The target is an AsnC family transcriptional regulator from Alphaproteobacteria.

Target sequence: MNETASANLTYFFIFFCIHVSYDIYMDKNVDHLDREILKALQLDASLSQRDLAEQVGLSQNACWRRLKALNEKGILKGSTARIARQKLGLDLVVFVMLRTRHHSADWLMQFRRHVLTIPEVVDFHRIGGDYDYQLKVVTEDMARYDRVYQRLIAGVELDSVTSYFAMETIAEARPLPL

Starting minibinder: PSEDEKEMARLFDEIMDILDELQRGPKVDARKLRKVARRLERMARRSKNPEQRLILTTLAAALLAIAEAQSQ

Folding the sequences together gives this model.
Amino acid sequence: MNETASANLTYFFIFFCIHVSYDIYMDKNVDHLDREILKALQLDASLSQRDLAEQVGLSQNACWRRLKALNEKGILKGSTARIARQKLGLDLVVFVMLRTRHHSADWLMQFRRHVLTIPEVVDFHRIGGDYDYQLKVVTEDMARYDRVYQRLIAGVELDSVTSYFAMETIAEARPLPL
Amino acid sequence: PSEDEKEMARLFDEIMDILDELQRGPKVDARKLRKVARRLERMARRSKNPEQRLILTTLAAALLAIAEAQSQ
């Protein structure tokens, strides 16, 4: 029993050291195999772990370990469906440039919260330059956009609101350059 | 990434796959363990980073210890 217990402790220590060494290695930045996984998932997130592993040249277990690590690091944020908005009649895209008049922390917090209640706003950025914020608004038509515009300016005092209408969407939501 | 970085990533994936096999039994082929250990030793000799050399050497020694234990 003492020799068996000593052998078991030796295996445990070795396995522990290997796992720690692996964790230290994988705690570094995203490596090239991680990037291949991410590239594949950006194009088709419905790939099974088996198909993903085959596509990137990893064993299924290696692929699973890497996916788990990418999720734990917050690099993988899940998946969503890609929707052809034009087939649902969401034809109008507007880029709205805002200049704020007030700069108090309380006012800005209320403003940001207000904008986020408007579901037609699909992107919301604070920007540098002549404007303070940029929105991307997606609606069916001009009448719907006018309602969004009126809601946007309701109850907030903005210095300017400038609408830039997308005449043609040439590309949008393209994969990240990994 | 350099060729050494690519081989390093593959080696760590292989080592973890070997551990998975060992935990599920039956035993892993000792020749496979020694082959991976030799690759780790070659990489350690090429590494200019002392910390990396220590890690790679330690991993190689660990795999050889497992191969020896399985022979008994």

All structures and binding effects described here were computed, and none should be taken as an experimental finding.

## Mutant 1

With binder phenylalanine 12 changed to tyrosine and aspartate 17 to leucine, the predicted change in binding was a decrease. Both sat on helix 1, where Phe12 had rested against the target's Ser21, Tyr22 and Tyr25, and Asp17 had hydrogen-bonded to its Ser59 and paired with its Arg65. The mutant had no reliable docking position. Leucine can make neither polar interaction, a plausible cause, though the added hydroxyl at 12 may have contributed. The starting design was kept.

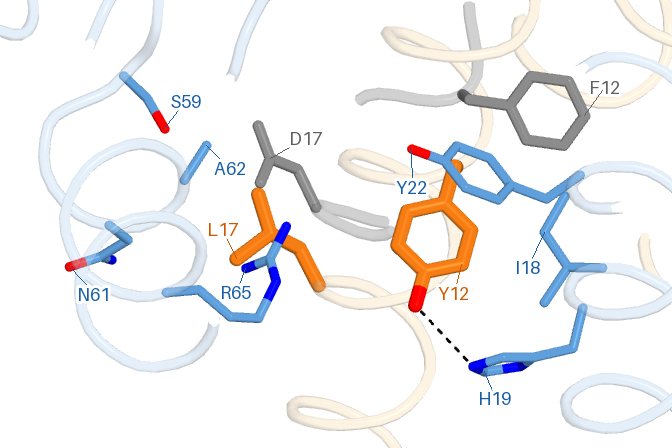
Phenylalanine 12 to tyrosine and aspartate 17 to leucine (old side chains gray, new orange), with target residues including Tyr22, Ser59 and Arg65 in blue. Throughout, dashed lines are the polar contacts of just the one model drawn; only those that persist from model to model count as bonds in the text.

## Mutant 2

Changing alanine 9 to leucine, aspartate 17 to glutamate and leucine 63 to asparagine appeared to impair predicted binding severely, and all were dropped. No credible complex emerged. The binder's Ala9 had only grazed the target around Asp31 and His32, and its Leu63, on helix 3, had no consistent contact. Glutamate kept the charge at 17 but may have overreached target Ser59 and Arg65, while asparagine could have weakened the binder's own helix.

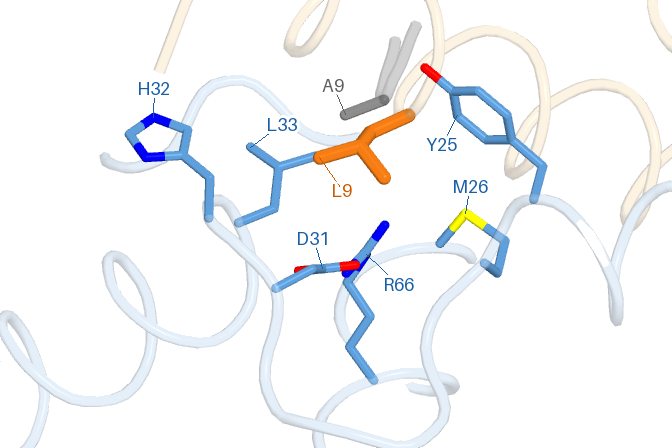
Alanine 9 to leucine, near target Tyr25, Asp31, His32, Leu33 and Arg66.

## Mutant 3

Think of glutamate 5 to tyrosine with methionine 16 to lysine as a predicted downgrade. The binder's Glu5 had been peripheral, but its Met16 had lain against target His19, Tyr22 and Arg65. The mutant could not be placed with confidence, perhaps because lysine brought a positive charge up to that arginine. The starting design stood.

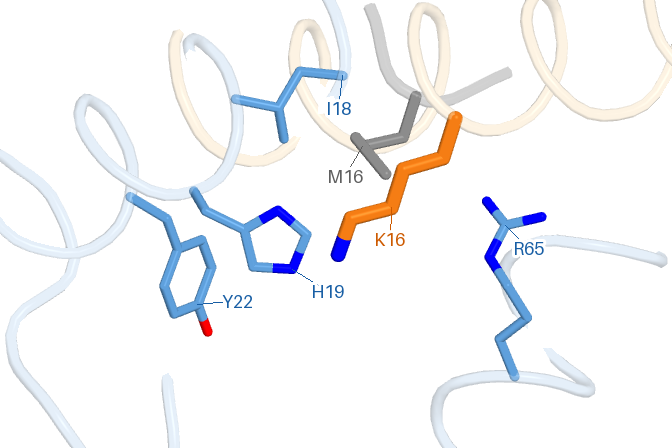
Methionine 16 to lysine, among target Ile18, His19, Tyr22 and Arg65.

## Mutant 4

In the mutant combining alanine 9 to proline, glutamine 23 to glutamate and alanine 69 to leucine, predicted recognition of the target improved on the starting design. Pro9 settled against target Asp31 and His32, which alanine had only brushed, and Leu69 on helix 3 extended the contact with target Tyr11 to Thr10. That added nonpolar packing may have outweighed the contacts lost between binder residue 23 and target Phe15, and between binder Pro1 and target His32. All three substitutions were carried forward.

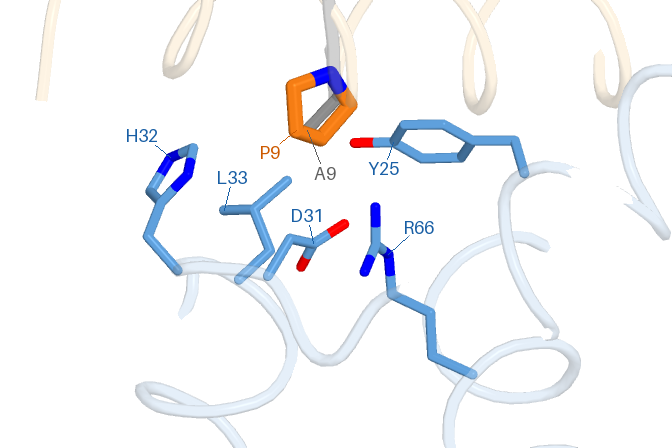
Alanine 9 to proline, beside target Asp31, His32 and Leu33.

## Mutant 5

For arginine 24 to phenylalanine, leucine 59 to lysine and leucine 63 to isoleucine, the computed change in binding was a decrease from the best design so far. The binder's Leu59 had packed against target Ile18 and Ser21. In the mutant the binder shifted, bringing Lys59 against target Phe16, Cys17 and Val20, and Ile63 against Cys17. Binder Ile66 lost target Ile14, and Phe24 found no lasting partner. A charge on this largely nonpolar face may have forced the move. None was retained.

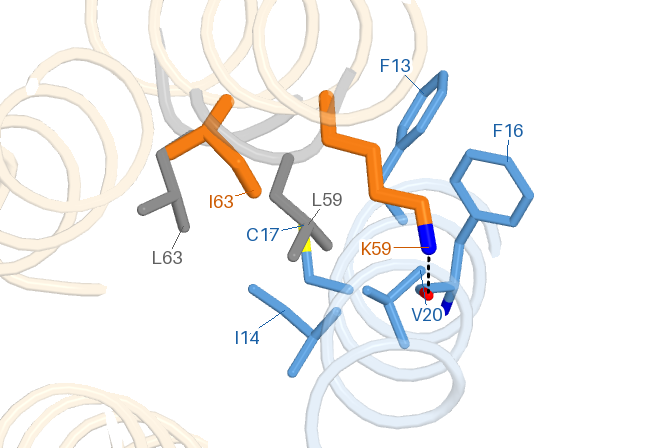
Leucine 59 to lysine and leucine 63 to isoleucine near target Phe16, Cys17 and Val20, with the old binder laid onto the new pose.

## Mutant 6

Leucine 63 to arginine with glutamine 70 to alanine appeared to impair modelled binding, and the pair was discarded. These helix 3 residues had made only glancing contact with target Ile18 and Tyr11, respectively, and neither replacement touched the target consistently. Such marginal contacts did not explain the loss.

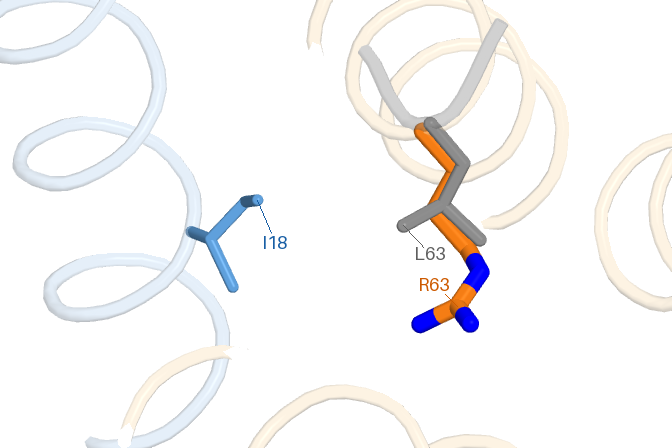
Leucine 63 to arginine, near target Ile18.

## Mutant 7

Proline 9 to arginine, phenylalanine 12 to isoleucine and aspartate 17 to phenylalanine amounted to a large predicted downgrade and were set aside. No trustworthy pose remained. The substitutions struck the binder's footholds on target Asp31 and His32, on Tyr22 and Tyr25, and on Ser59 and Arg65 all at once. Losing the acid at 17 was again a suspect, but the blame could not be divided.

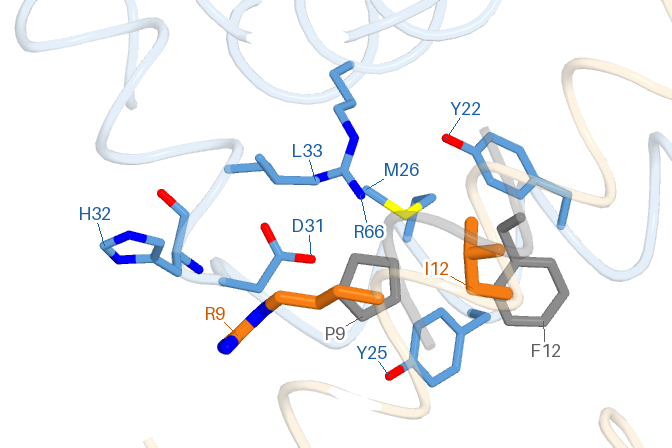
Proline 9 to arginine and phenylalanine 12 to isoleucine, near target Tyr22, Tyr25, Asp31 and His32.

## Mutant 8

With methionine 16 changed to tyrosine and leucine 22 to valine, predicted recognition was about equal to that of the best design so far. Tyr16 kept methionine's contacts with target Tyr22 and Arg65 and added packing and a hydrogen bond to His19. Val22 still met target Phe15 and also touched Tyr11. The extra contacts brought no clear computed benefit, and the pair was not adopted.

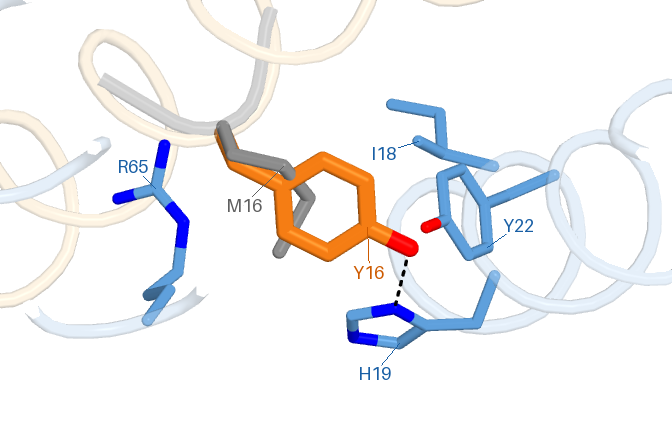
Methionine 16 to tyrosine, among target Ile18, His19, Tyr22 and Arg65.

## Mutant 9

For methionine 16 to tyrosine with aspartate 17 to tryptophan, the predicted change in binding was a steep decrease, and neither was kept. The binder no longer had a dependable position on the target. Since Tyr16 had just been tolerated, tryptophan was the likelier cause, putting a bulky, uncharged ring where a small acid had engaged target Ser59 and Arg65.

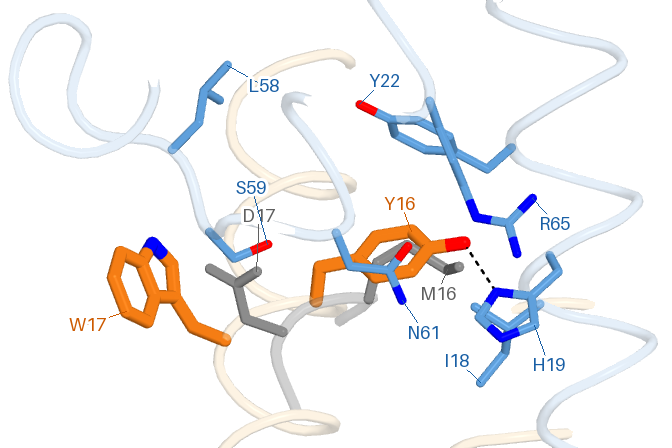
Methionine 16 to tyrosine and aspartate 17 to tryptophan, near target Tyr22, Ser59 and Arg65.

## Mutant 10

Aspartate 13 to valine with alanine 62 to tryptophan appeared to impair predicted binding greatly, and both were rejected. The binder's Asp13 had rested on target Ala62, with a backbone hydrogen bond to Arg65 and a salt bridge to Arg66. The binder's own Ala62 had fitted against target Ile14 and Ile18. Either losing the charge or crowding those isoleucines could explain why no convincing complex formed.

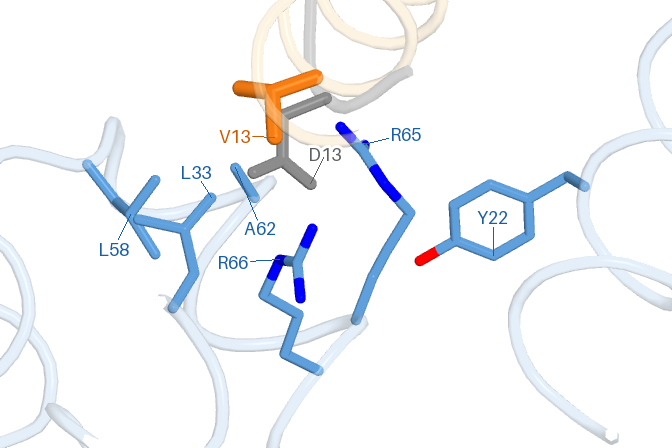
Aspartate 13 to valine, facing target Ala62, Arg65 and Arg66.

## Mutant 11

Think of isoleucine 15 to lysine with leucine 22 to glycine as a major downgrade in the predictions. The binder's Ile15 had only skimmed target Ile18, while its Leu22 had leaned on target Phe15. The mutant's placement was uncertain. Glycine removed that side chain and tends to loosen helices, and lysine may have put a charge in nonpolar surroundings. Neither was carried on.

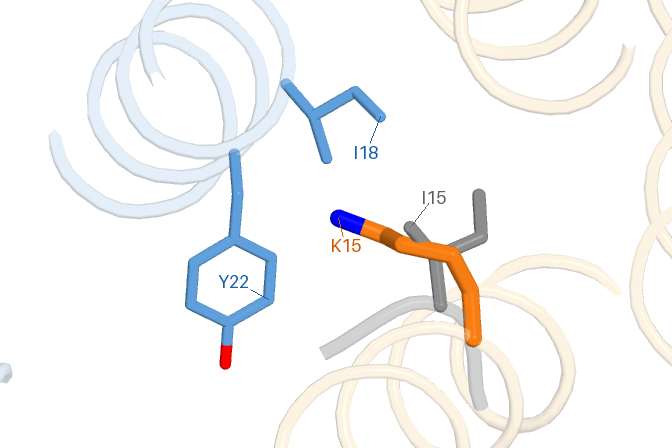
Isoleucine 15 to lysine, near target Ile18 and Tyr22.

## Mutant 12

In the lysine 6 to leucine, methionine 16 to tyrosine mutant, computed recognition roughly matched the best design so far, which stayed in place. Leu6 packed against target His32 as lysine had, adding a backbone hydrogen bond. Tyr16 kept target Arg65 but exchanged Tyr22 for Ile18. Its partners differed from those in mutant 8, suggesting that the ring had more than one way to sit.

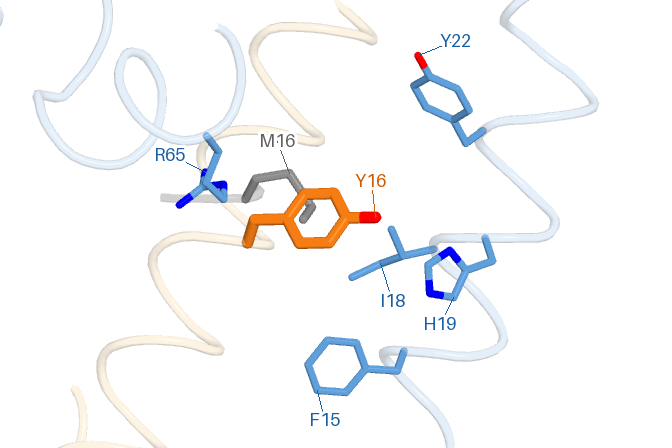
Methionine 16 to tyrosine, with target Phe15, Ile18, His19, Tyr22 and Arg65.

## Mutant 13

With phenylalanine 12 changed to aspartate and aspartate 13 to methionine, the modelled change in binding was a sharp decrease. No reliable pose was found, and both were dropped. In effect the acid had moved along by one residue, which probably suited neither site: a charge replaced the ring against target Tyr22 and Tyr25, and target Arg66 lost its acidic partner.

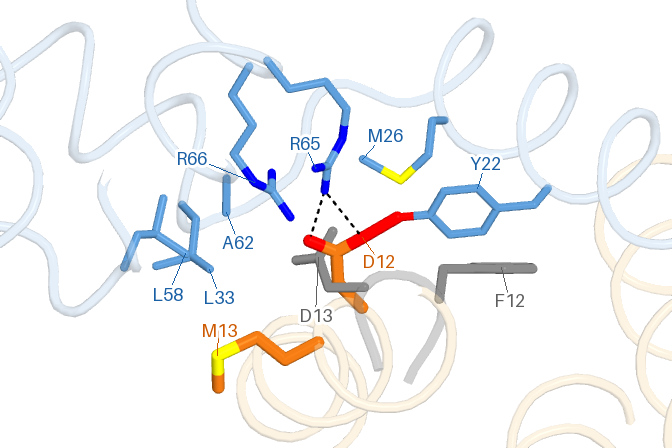
Phenylalanine 12 to aspartate and aspartate 13 to methionine, near target Tyr22, Arg65 and Arg66.

## Mutant 14

Arginine 10 to tyrosine, phenylalanine 12 to methionine and leucine 22 to valine together appeared to improve predicted binding, and all were carried forward. Tyr10 gave up arginine's hydrogen bond to the backbone of target Gly57 but covered His32 as well as Leu33. Neighbouring binder Pro9 gained target Leu33 and a backbone hydrogen bond to Arg66. Met12 preserved the packing on target Tyr22 and Tyr25, and Val22 that on Phe15. A snugger fit around binder residues 9 and 10 may explain the gain, though no substitution was tested alone.

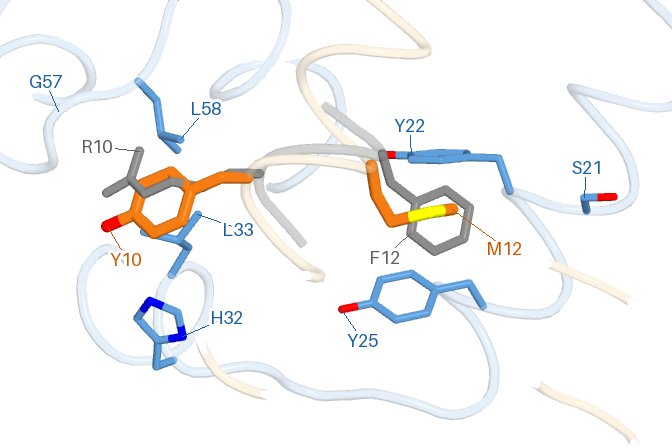
Arginine 10 to tyrosine and phenylalanine 12 to methionine, against target Tyr22, Tyr25, His32 and Leu33.

## Mutant 15

Methionine 16 to tyrosine with leucine 19 to serine counted as a predicted upgrade and became the best design so far. Tyr16 lay against target His19, Tyr22 and Arg65, while Ser19 kept target Ile18 but gave up Phe15 and His19. Binder Asp13 gained a hydrogen bond to target Tyr22 and a salt bridge to Arg65, although binder Asp17 lost target Ser59 and binder Asp20 its bridge to Arg65. Tyr16 had brought no gain before, so the smaller residue at 19, a helical turn away, may have given it room; the substitutions inherited from mutant 14 could also have mattered.

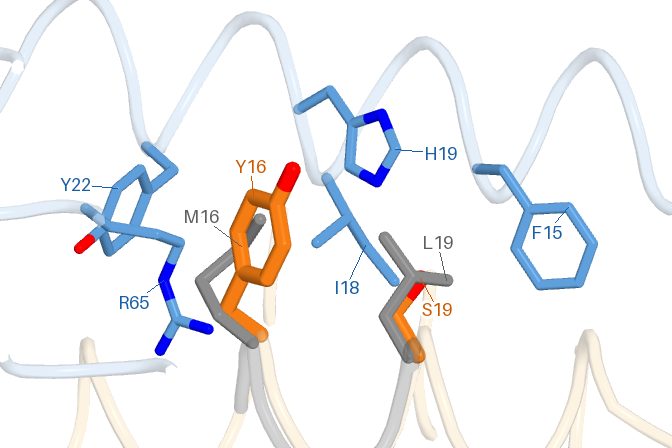
Methionine 16 to tyrosine and leucine 19 to serine, facing target Phe15, Ile18, His19, Tyr22 and Arg65.

## Mutant 16

In the isoleucine 15 to alanine, aspartate 20 to glutamate mutant, predicted recognition was improved over the best design so far. The binder's Asp20 had been only just touching target His19 and Arg65, whereas Glu20 formed a salt bridge with Arg65 and a hydrogen bond to Asn61. Binder Asp17 regained target Ser59, and binder Ile55 met target Tyr25. Ala15 had no regular target contact, so glutamate's longer reach was the more obvious explanation, though an indirect effect of alanine remained possible. Both were kept.

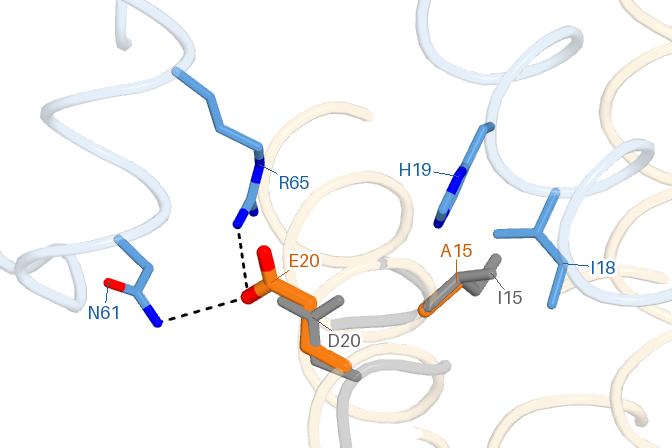
Aspartate 20 to glutamate and isoleucine 15 to alanine, with target Ile18, His19, Asn61 and Arg65.

## Mutant 17

For aspartate 13 to histidine with tyrosine 16 to asparagine, the predicted change in binding was a large decrease, with no well-defined pose. Histidine could not replace the acid's salt bridges to target Arg65 and Arg66, and asparagine offered much less surface to target His19, Tyr22 and Arg65. Either might have undone the interface, and neither was kept.

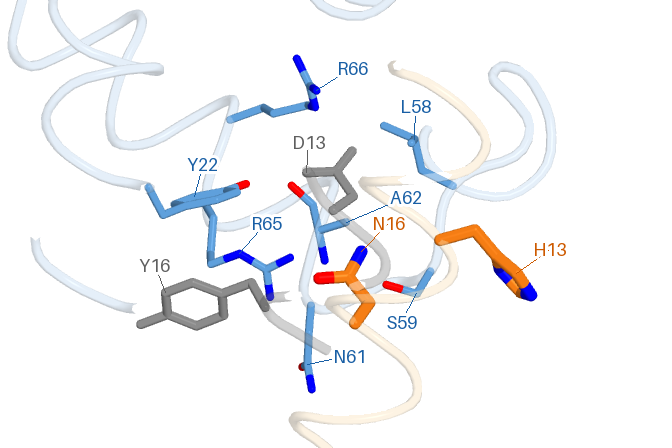
Aspartate 13 to histidine and tyrosine 16 to asparagine near target Tyr22, Arg65 and Arg66, with the mutant laid onto the earlier design's pose.

## The final design

Mutant 16 was the best overall, with a confidently modelled interface and far better predicted binding than the starting design.

Final sequence: PSEDEKEMPYLMDEAYDISEEVERGPKVDARKLRKVARRLERMARRSKNPEQRLILTTLAAALLAIAELQSQ

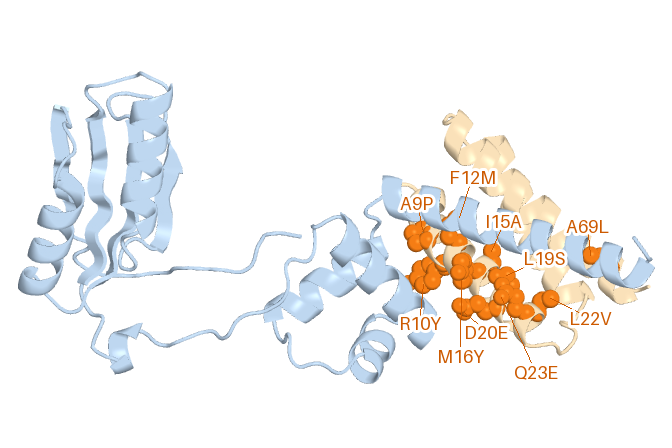
The whole final complex, with the target pale blue, the binder pale orange and side chains that differ from the start as orange spheres.

The predictions favored a row of acids on binder helix 1 facing target Arg65 and Arg66: aspartates at 13 and 17 and the longer glutamate at 20. Every mutant that replaced Asp13 or Asp17 fared worse, even with glutamate at 17, although each also carried other substitutions.

Beside the acids, the favored designs had sizeable uncharged side chains: methionine or phenylalanine at 12 against target Tyr22 and Tyr25, and tyrosine at 16, accompanied by a small residue at 19. Binder Pro9 and Tyr10 covered target His32 and Leu33, and valine sufficed at 22 against target Phe15. On helix 3, nonpolar Ile55, Leu59, Ala62, Ile66 and Leu69 followed the target helix from Tyr25 back to Thr10.

With the same caution about combined substitutions, the predictions argued against charges at binder positions 12, 15, 16 and 59, a bulky ring at 62, glycine at 22 and, above all, giving up the aspartates that faced the target's arginines.